The binder covers a surface made mostly of β-strands and neighbouring loops, where hydrophobic side chains lie among glutamines and other polar residues. This surface belongs to a probable chorismate pyruvate-lyase from an unclassified Rheinheimera, and the binder is a 126-residue nanobody. All structures and outcomes here come from computation, not measurement.

Target sequence: MPEQASALELPVALAPWLLCPGSLTQKLKAFQPGFRLQLLSEQTIALPKALAKRWQTTIGMQRQVILYLGEQPCVFGQSFLPDHTLQALTPLADLGEQPLGHYIFQQADLVRGEIEVACFAAGLQLPALGEQPEVWGRRSFFALQQHELLVQEVFLAGLFKQ

Starting nanobody: QVQLQESGGGLVQAGGSLRLSCAASERNDSIYAIGWFRQGPGKEREFAAAIDTDGGNTYYADSVKGRFTISRDNDKNTVYLQMNSLKPDDTAVYYCAALVYDDDDLWNFGPPKNYWGQGTQVTVSS

Backbone model:
């Protein structure tokens, strides 16, 4: 379980990324050329217990991606979307290699919940990327038309090796 | 550790019916749904149906809605998949899965920790 931290404890170079209120995709594109997204998976799953309780449903989608700048993996993204969100907001059900942020941040009625930040000690295992050094992550609930999803990002060492 | 024992697969003509069974042990309090996934020839495994262990709510993939019915017998700890109006496209290996709780803190990035049965073949002839 990662350690949660206040903004005053954040690494100086990462704080603007961890607390970015807007589209992370747009921030990456503005930071350096060569943005691309690798879709790792989109799977129907039993939702984690906390989400199943929150959303009062058992089934949803887990989506995992890697965001790159050139050859460097910069962000590992994970999203949870309950089945009723997928049914109501059908573009989210079949995003493929399209960034989730591209769709949701174009919506005028988007509501973003609190940004929660956490620090992961060295040893975190990420799909396709393996064991990580100490890294930082964030998560937020987003809502469109009262339909929620959870978006999580882990910021990788490649972000500052450009 | 949960053990899953599937039965009921076989060969059936298009338009016919089959009933799959999945007997699961209740040795893990973290299981909160039992479901069926299927993998057709040359395709990735896909969700078909699931039922909650507590509330009896059911969930169906669009491709099977109205034709498949999932149910459970609490006394036998067994989940059934009644498959009606079968089509050749329903030909697949059907896997029973026990869907377990993940970590409560939501910082788990690994694959779902499901228990899987060995699968049972369903073949629908035209």
């Amino acid at each position: 379980m990662p350690e949660q931290a206040s903004a005053l404890e954040l690494p100086v170079a990462l704080a603007p990324w961890l607390l970015c209120p807007g589209s992370l995709t747009q921030k990456l594109k503005a930071f350096q050329p060569g943005f691309r997204l690798q879709l790792l998976s989109e799977q129907t799953i039993a939702l984690p217990k906390a989400l199943a309780k929150r959303w009062q449903t058992t089934i949803g989608m887990q989506r995992q991606v890697i965001l790159y700048l050139g050859e460097q993996p910069c962000v590992f993204g994970q999203s949870f979307l309950p089945d009723h969100t997928l049914q109501a907001l059908t573009p989210l059900a079949d995003l493929g290699e399209q960034p989730l942020g591209h769709y949701i941040f174009q919506q005028a009625d988007l509501v973003r919940g609190e940004i929660e930040v956490a620090c992961f000690a060295a040893g975190l295992q990420l799909p396709a990327l393996g064991e990580q050094p100490e890294v930082w992550g964030r998560r937020s609930f987003f809502a469109l038309q009262q339909h929620e999803l959870l978006v999580q990002e882990v910021f990788l060492a490649g972000l500052f090796k450009q | 550790q949960v053990q899953l024992q599937e039965s009921g697969g076989g060969l059936v003509q298009a338009g016919g019916s089959l009933r799959l069974s999945c007997a699961a042990s209740e040795r893990n309090d973290s299981i909160y749904a039992i479901g069926w996934f299927r993998q057709g020839p040359g395709k990735e495994r896909e969700f078909a149906a699931a039922i909650d262990t507590d509330g009896g709510n059911t969930y169906y993939a669009d491709s099977v809605k109205g034709r498949f019915t999932i149910s459970r017998d609490n006394d036998k700890n067994t989940v059934y998949l009644q498959m009606n109006s079968l089509k050749p496209d329903d030909t697949a290996v059907y896997y029973c899965a026990a869907l377990v709780y993940d970590d409560d803190d939501l910082w788990n990035f690994g694959p779902p920790k499901n228990y899987w049965g060995q699968g049972t073949q369903v073949t629908v002839s035209s």

Residues are numbered sequentially along each chain, with no antibody numbering scheme. At the start, the binder's CDR2 meets target T58 and I59, Y32 in CDR1 lies against target A46 and T58, and framework F47 touches target T44. CDR3 spreads across the strands and adjoining loops. Each candidate is built on, and compared with, the current lead, initially this starting design.

## Candidate 1: L106→D

If L106→D were made in CDR3, would predicted binding suffer?

Prediction: No, it would hold steady. Aspartate keeps the leucine's contacts with target P48 and L51 and its backbone hydrogen bond to Q152, while reaching target L150 and forming a salt bridge with R139. The cost of stripping water from the charges may offset their pairing. The lead is unchanged.

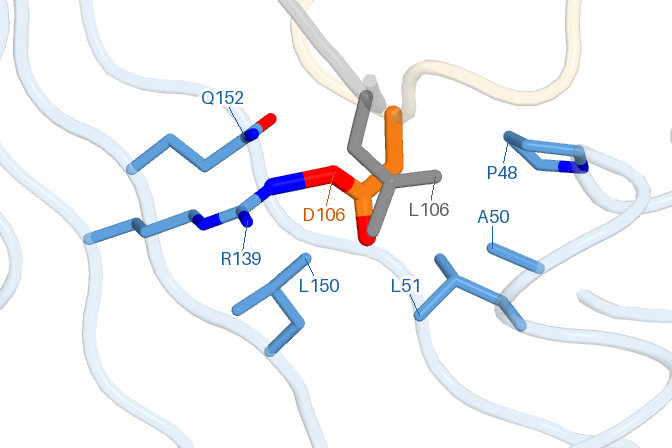
L106→D, with the old side chain gray, the new one orange, and target residues including P48, L51, R139 and Q152 blue. These views use one predicted model apiece and draw its polar contacts as dashes; the description keeps to bonds found in a majority of the models.

## Candidate 2: Y101→W

Is Y101→W in CDR3 tolerated without loss of predicted affinity?

Prediction: Yes, with computed affinity about the same. Tyrosine only grazes target K49, whereas the larger tryptophan lies along target A46, L47, P48 and K49. The extra contact brings no clear advantage, and tyrosine stays.

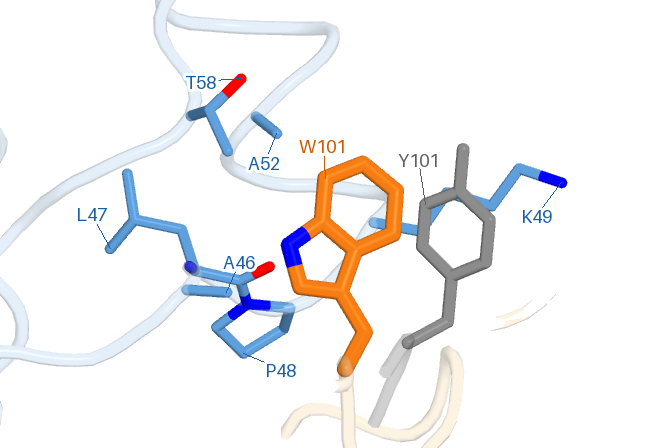
Y101→W beside target A46, L47, P48 and K49.

## Candidate 3: L106→F

Evaluate L106→F: is it modelled as a better binder, a worse one, or equivalent?

Prediction: Equivalent. Phenylalanine leaves target P48 and L51 for R139, keeping the backbone bond to Q152. Nearby, binder D103 meets target K49 and binder D105 leaves target M1. This looks like an even trade, and it is not carried forward.

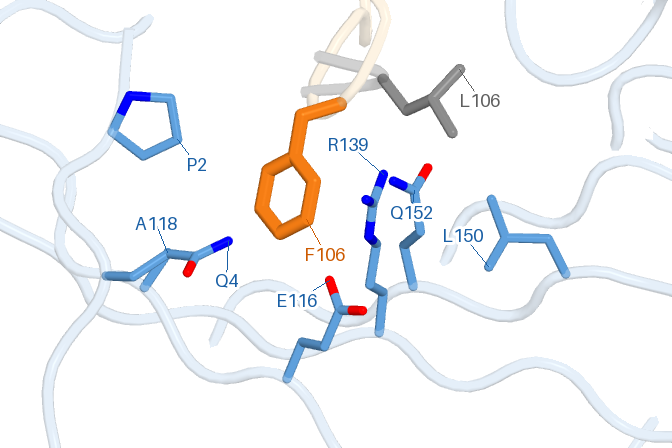
L106→F with target R139, L150 and Q152 among the residues shown.

## Candidate 4: L99→H

Is the L99→H variant predicted to improve on the current lead?

Prediction: No, it is a step backward. Both side chains rest against target A46 from this CDR3 position, and binder F47 gains contact with target I59, so the contacts alone do not explain the decline. Polar histidine may be a poorer partner for alanine's methyl group.

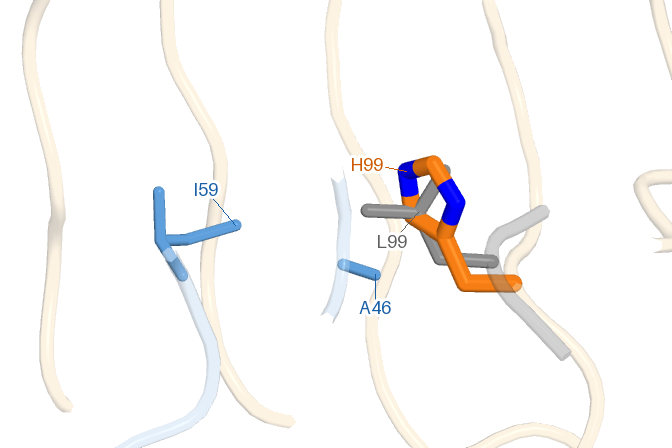
L99→H near target A46 and I59.

## Candidate 5: L99→K

If L99→K were made, would modelled binding suffer?

Prediction: Yes, it would. Like histidine, lysine still touches target A46, and binder F47 again reaches target I59. Both polar replacements fare worse, suggesting that this spot prefers a hydrophobic side chain. Leucine stays.

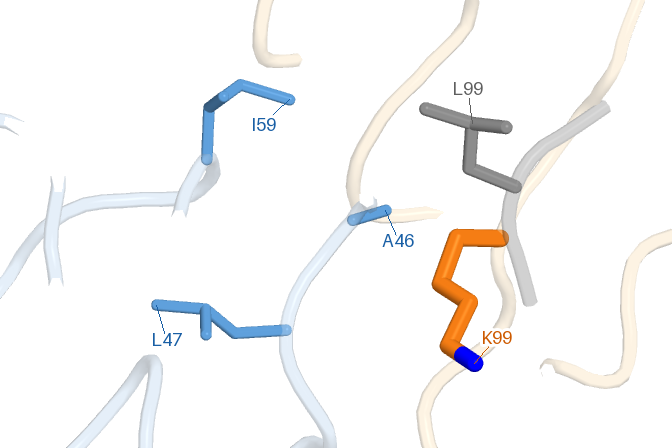
L99→K near target A46, L47 and I59.

## Candidate 6: N108→S + P111→S

Is the CDR3 pair N108→S + P111→S tolerated without loss of computed affinity?

Prediction: Yes, and predicted affinity even improves. Position 108 keeps its backbone hydrogen bond to target Q78. Serine 111 brushes target Q43 and Q62, where proline had no lasting contact. Elsewhere, the backbone of binder G110 gains a hydrogen bond to target Q62, and framework K65 gains one to target Q87.

Removing a rigid proline may let the loop settle more favorably, but neither mutation is tested alone. Both enter the current lead.

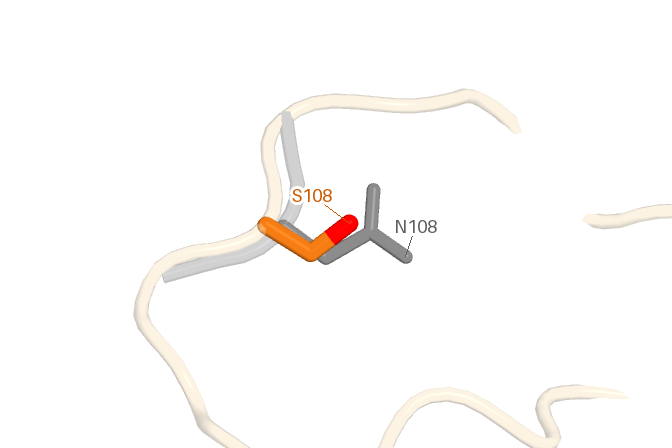
N108→S, with no target residue near enough to be drawn.

## Candidate 7: A50→F

Evaluate A50→F in CDR2: is the expected result a better, worse or equivalent binder?

Prediction: A far worse binder. Alanine sits against target I59, but phenylalanine finds no stable partner. Binder K65 loses its bond to target Q87, and binder D104 leaves target K49. Binder Y32 gains a hydrogen bond to the backbone of target L47, and binder L99 contacts target A46. Such scattered changes suggest that the ring does not fit and shifts the binder.

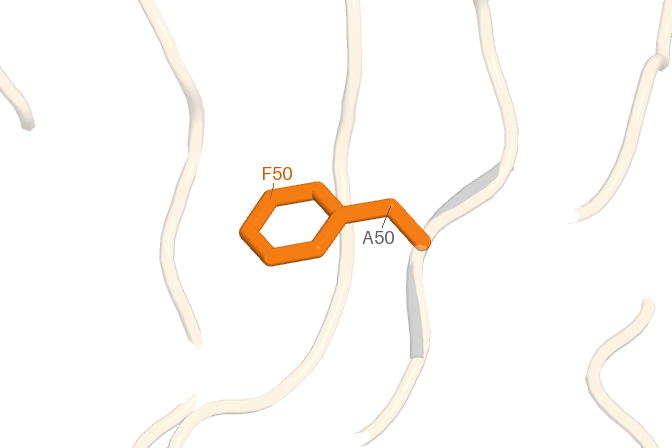
A50→F, with the old binder overlaid on the new pose and no target residue close enough to show.

## Candidate 8: Y59→P

Does Y59→P in CDR2 give a predicted improvement over the current lead?

Prediction: No, a large step backward. Tyrosine hydrogen-bonds to the backbone of target T58 and lies against T58, I59 and D83. Proline retains only the contact with target I59. It lacks the aromatic ring's reach and the hydroxyl, and may also strain the binder's backbone.

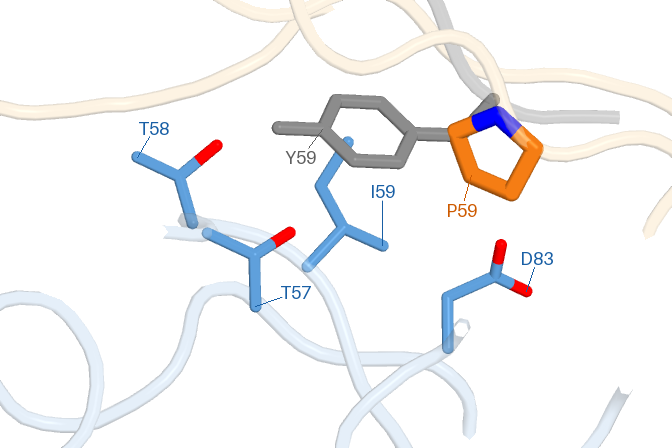
Y59→P beside target T57, T58, I59 and D83.

## Candidate 9: D103→L

If D103→L were made in CDR3, would predicted binding weaken?

Prediction: No, it would stay about level. Aspartate only skims target P48, while leucine settles against target P48 and F80. That hydrophobic contact may be balanced by binder D104 losing touch with target K49. The mutation is not kept.

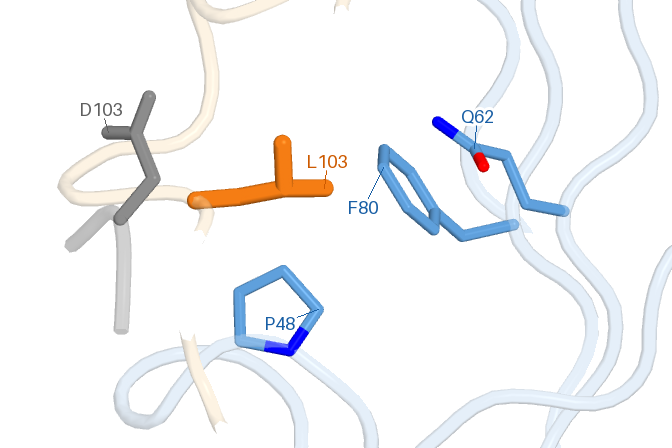
D103→L near target P48, Q62 and F80.

## Candidate 10: Y101→L + D103→A

Can the lead take Y101→L + D103→A without losing modelled affinity?

Prediction: No, modelled affinity falls sharply. In the current lead, Y101 rests on target L47, P48 and F80. Leucine reaches only target P48 and K49, and alanine 103 gives up a faint touch on target P48. The bond from binder K65 to target Q87 disappears, although binder L99 and P112 gain contacts with target A46 and Q62, respectively.

Since position 103 tolerated leucine, the missing aromatic ring at 101 is a plausible cause, but this pair cannot establish it.

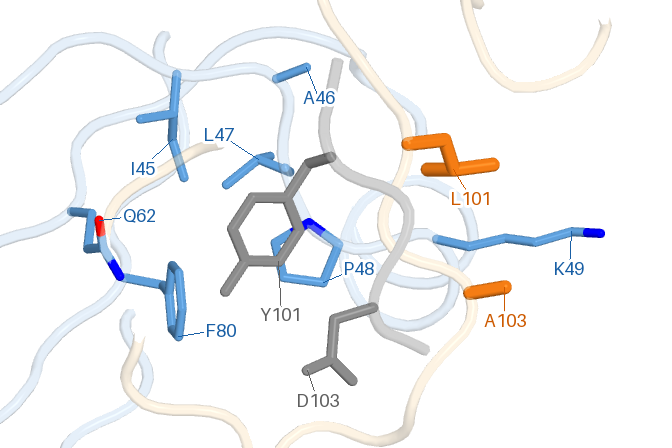
Y101→L + D103→A with target L47, P48, K49 and F80 in view.

## Candidate 11: F109→S

Evaluate F109→S in CDR3: better, worse or equivalent in predicted binding?

Prediction: Far worse. Phenylalanine nestles among target F76, F120, L124, L126 and V154, with Q78 and Q152 alongside, and its backbone hydrogen-bonds to target Q64. With serine, the binder cannot be placed reliably, so its new contacts are unknown. A small polar side chain probably leaves this hydrophobic patch without its anchor.

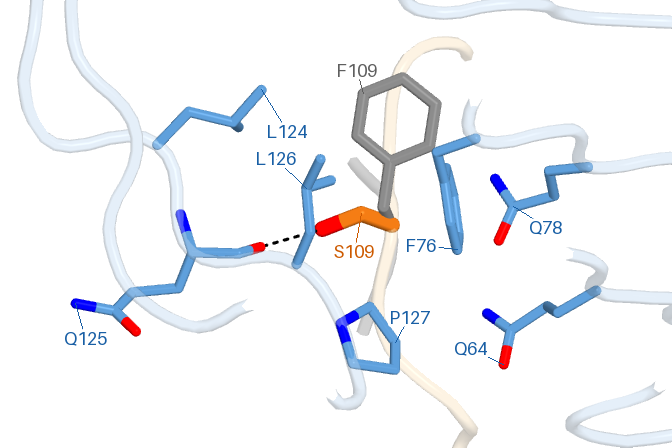
F109→S with target Q64, F76, Q78, L124 and L126 in view.

## Candidate 12: Y59→V + S108→Y

Is Y59→V + S108→Y expected to outperform the current lead?

Prediction: No, it falls far behind. Valine touches target I59 and D83 but loses both the packing and the hydrogen bond at target T58. Tyrosine 108 keeps the backbone bond to target Q78, binder G110 gains one to target Q64, and binder P112 meets target Q43. The loss at T58 echoes Y59→P, though S108→Y may contribute too.

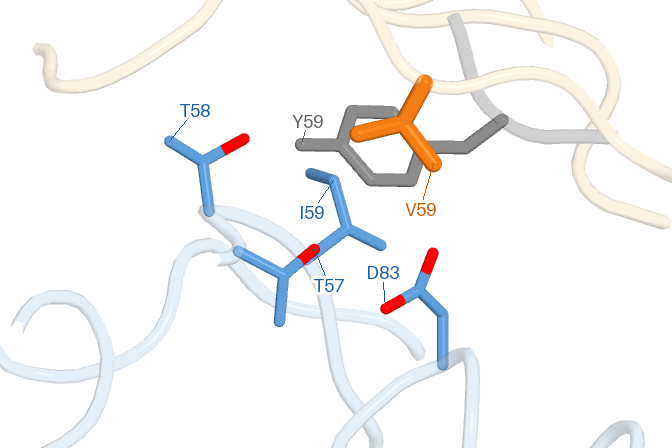
Y59→V beside target T57, T58, I59 and D83.

## Candidate 13: V100→G

If V100→G were made in CDR3, would computed binding suffer?

Prediction: No, it would actually improve. Valine and glycine both only graze target A46, so the contact changes lie elsewhere. Binder Y32 gains a hydrogen bond to the backbone of target L47, binder Y101 gains one to target Q62, and binder W107 reaches target V117. Meanwhile, binder S108, F109 and G110 lose their backbone bonds to target Q78, Q64 and Q62, respectively.

Glycine's backbone freedom may let the aromatic side chains seat better. V100→G joins the current lead.

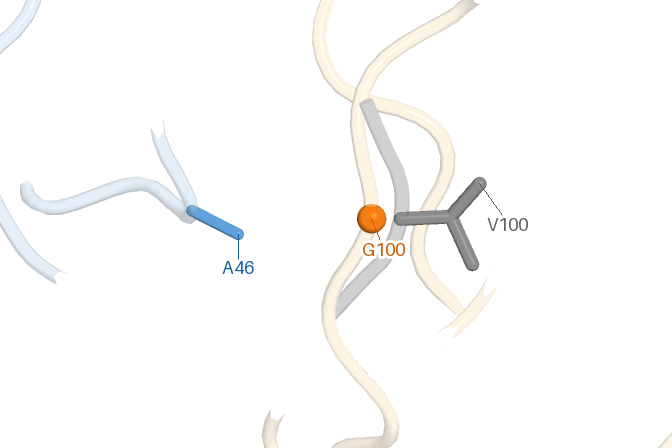
V100→G beside target A46.

## Candidate 14: N28→D + L106→D

Is N28→D + L106→D tolerated without loss of expected affinity?

Prediction: Yes, predicted affinity is essentially unchanged. Position 28 in CDR1 has no persistent target contact either way. Leucine 106 now only brushes target R139 and Q152, whereas aspartate makes backbone hydrogen bonds to them, forms the R139 salt bridge and touches target A50 and L51. Binder S108 regains its bond to target Q78, but binder W107 leaves target V117. Neither mutation is kept.

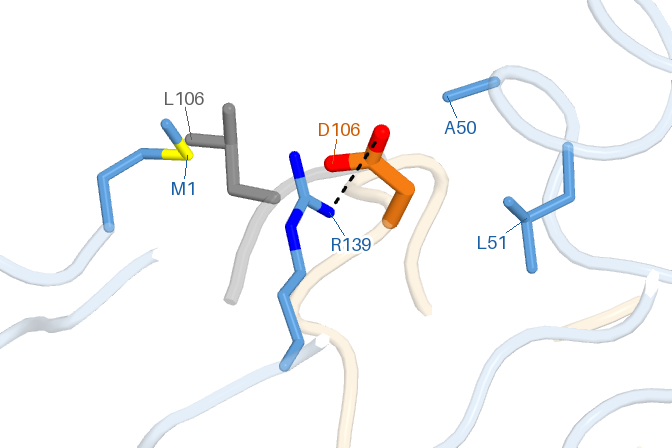
L106→D near target M1, A50, L51 and R139.

## Candidate 15: A50→S

Evaluate A50→S in the binder: is predicted binding better, worse or equivalent?

Prediction: Far worse. Serine makes only slight contact with target I59, and binder Y59 and Y101 lose their respective contacts with target D83 and L47. Binder L106 reaches target L150 and binder G110 bonds to target Q62, without making up the loss. Taken with A50→F, this suggests that the position needs to be both small and nonpolar.

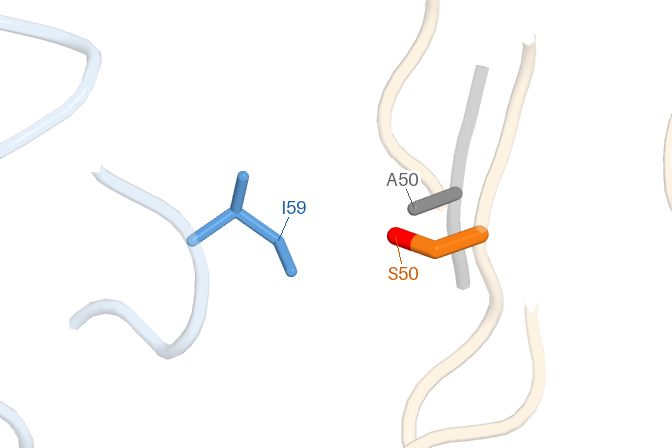
A50→S beside target I59.

## Candidate 16: G100→D

Is G100→D predicted to be an advance on the current lead?

Prediction: No, a step backward. Aspartate, like glycine, scarcely meets target A46. The backbone bonds of binder S108, F109 and G110 return, while binder W107 loses target V117. Restoring those bonds is evidently not enough; glycine's flexibility or lack of charge may matter more. Glycine stays.

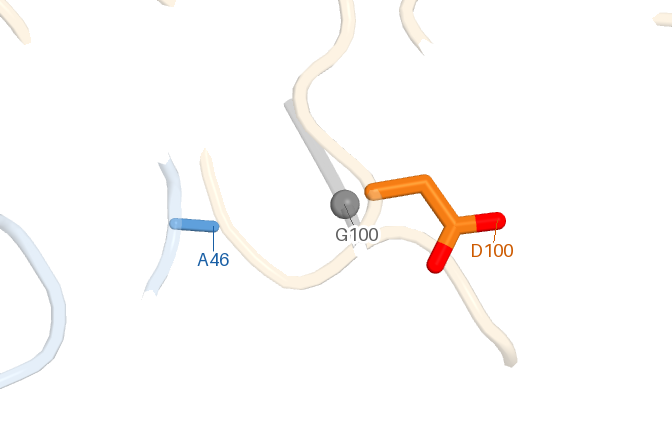
G100→D beside target A46.

## Candidate 17: Y59→M + D105→T

If Y59→M + D105→T were made, would modelled binding suffer?

Prediction: Yes, severely. Methionine keeps contact with target I59 and D83 but neither touches nor bonds to target T58. In CDR3, threonine 105 reaches target M1, where aspartate had no regular partner. Binder D29, S108 and F109 gain backbone bonds to the target, while binder Y101 leaves target L47 and binder W107 leaves target V117. The mutations are not separated, but losing the hold on T58 again accompanies a large decline.

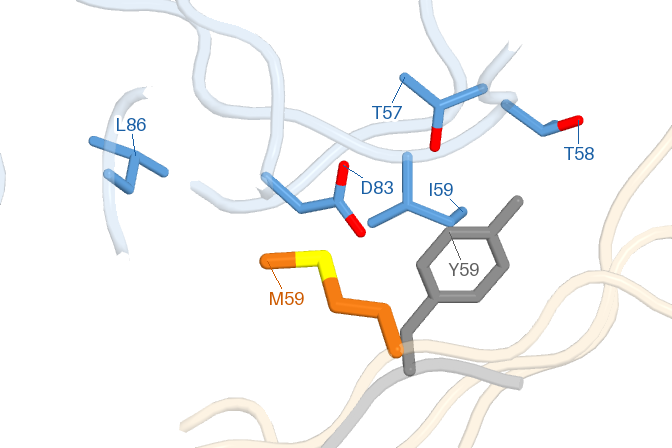
Y59→M near target T58, I59, D83 and L86.

## Candidate 18: D103→S + L106→D

Is D103→S + L106→D tolerated without loss of predicted affinity?

Prediction: Yes, computed affinity stays about the same. Serine 103 lightly touches target P48 and K49, where aspartate had no lasting contact. Aspartate 106 again pairs with target R139, meets target A50 and L51, and makes a backbone bond to target Q152. Binder D104, S108 and G110 gain backbone bonds to the target, but binder W107 loses target V117. The added polar contacts bring no net gain, and the lead stands.

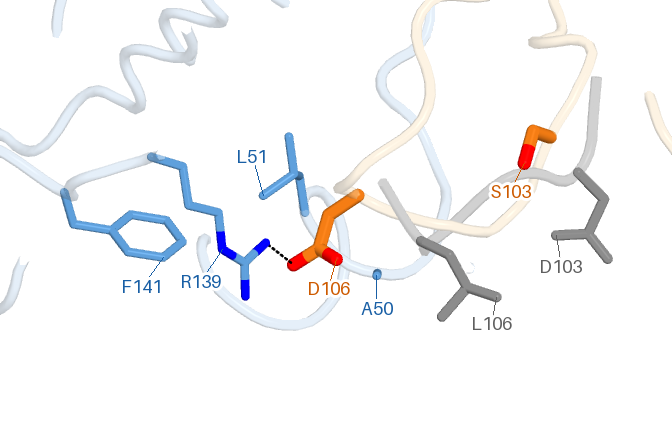
D103→S + L106→D near target A50, L51, R139 and F141, with the old binder overlaid on the new pose.

## The resulting design

The best design is candidate 13, carrying V100→G + N108→S + P111→S. It is predicted to bind far better than the starting nanobody, and its interface is modelled with confidence.

Final nanobody: QVQLQESGGGLVQAGGSLRLSCAASERNDSIYAIGWFRQGPGKEREFAAAIDTDGGNTYYADSVKGRFTISRDNDKNTVYLQMNSLKPDDTAVYYCAALGYDDDDLWSFGSPKNYWGQGTQVTVSS

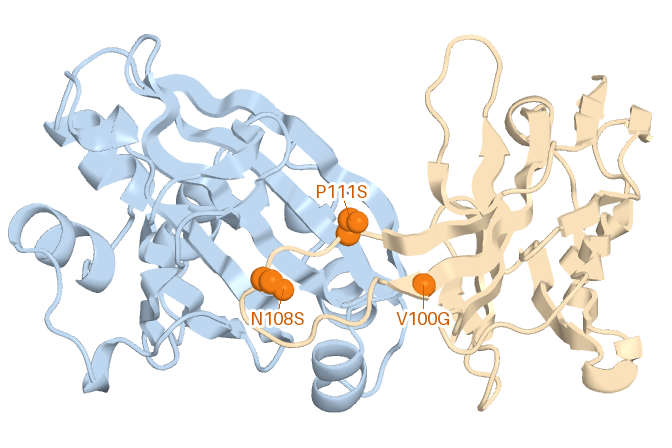
The whole final complex, with the target pale blue, the binder pale orange and the side chains that differ from the start as orange spheres.

## What this target wants from a binder

The predictions favor aromatic side chains at the main contact points. Binder F109 covers the hydrophobic patch around target F76, F120, L124, L126 and V154, and serine there is very costly. Binder Y59 supplies both packing and a hydrogen bond at target T58, and every candidate replacing it fares far worse. An aromatic residue also appears useful at binder position 101, against target L47, P48 and F80, though that evidence is less direct. Binder W107 and Y32 make broad contacts but are never mutated, so their importance rests on the modelled structure alone.

Around these, the predictions favor a small nonpolar alanine at binder position 50, facing target I59, and hydrophobic leucine at 99. They also favor glycine at 100 and the serine pair at 108 and 111, perhaps because these let CDR3 adjust its fit.

The changes to avoid are bulk or polarity at binder position 50, polar or charged residues at 99, aspartate at 100, and loss of the rings at 59 and 109. Extra packing from position 103 or a salt bridge from 106 to target R139 is tolerated, but neither brings a predicted gain.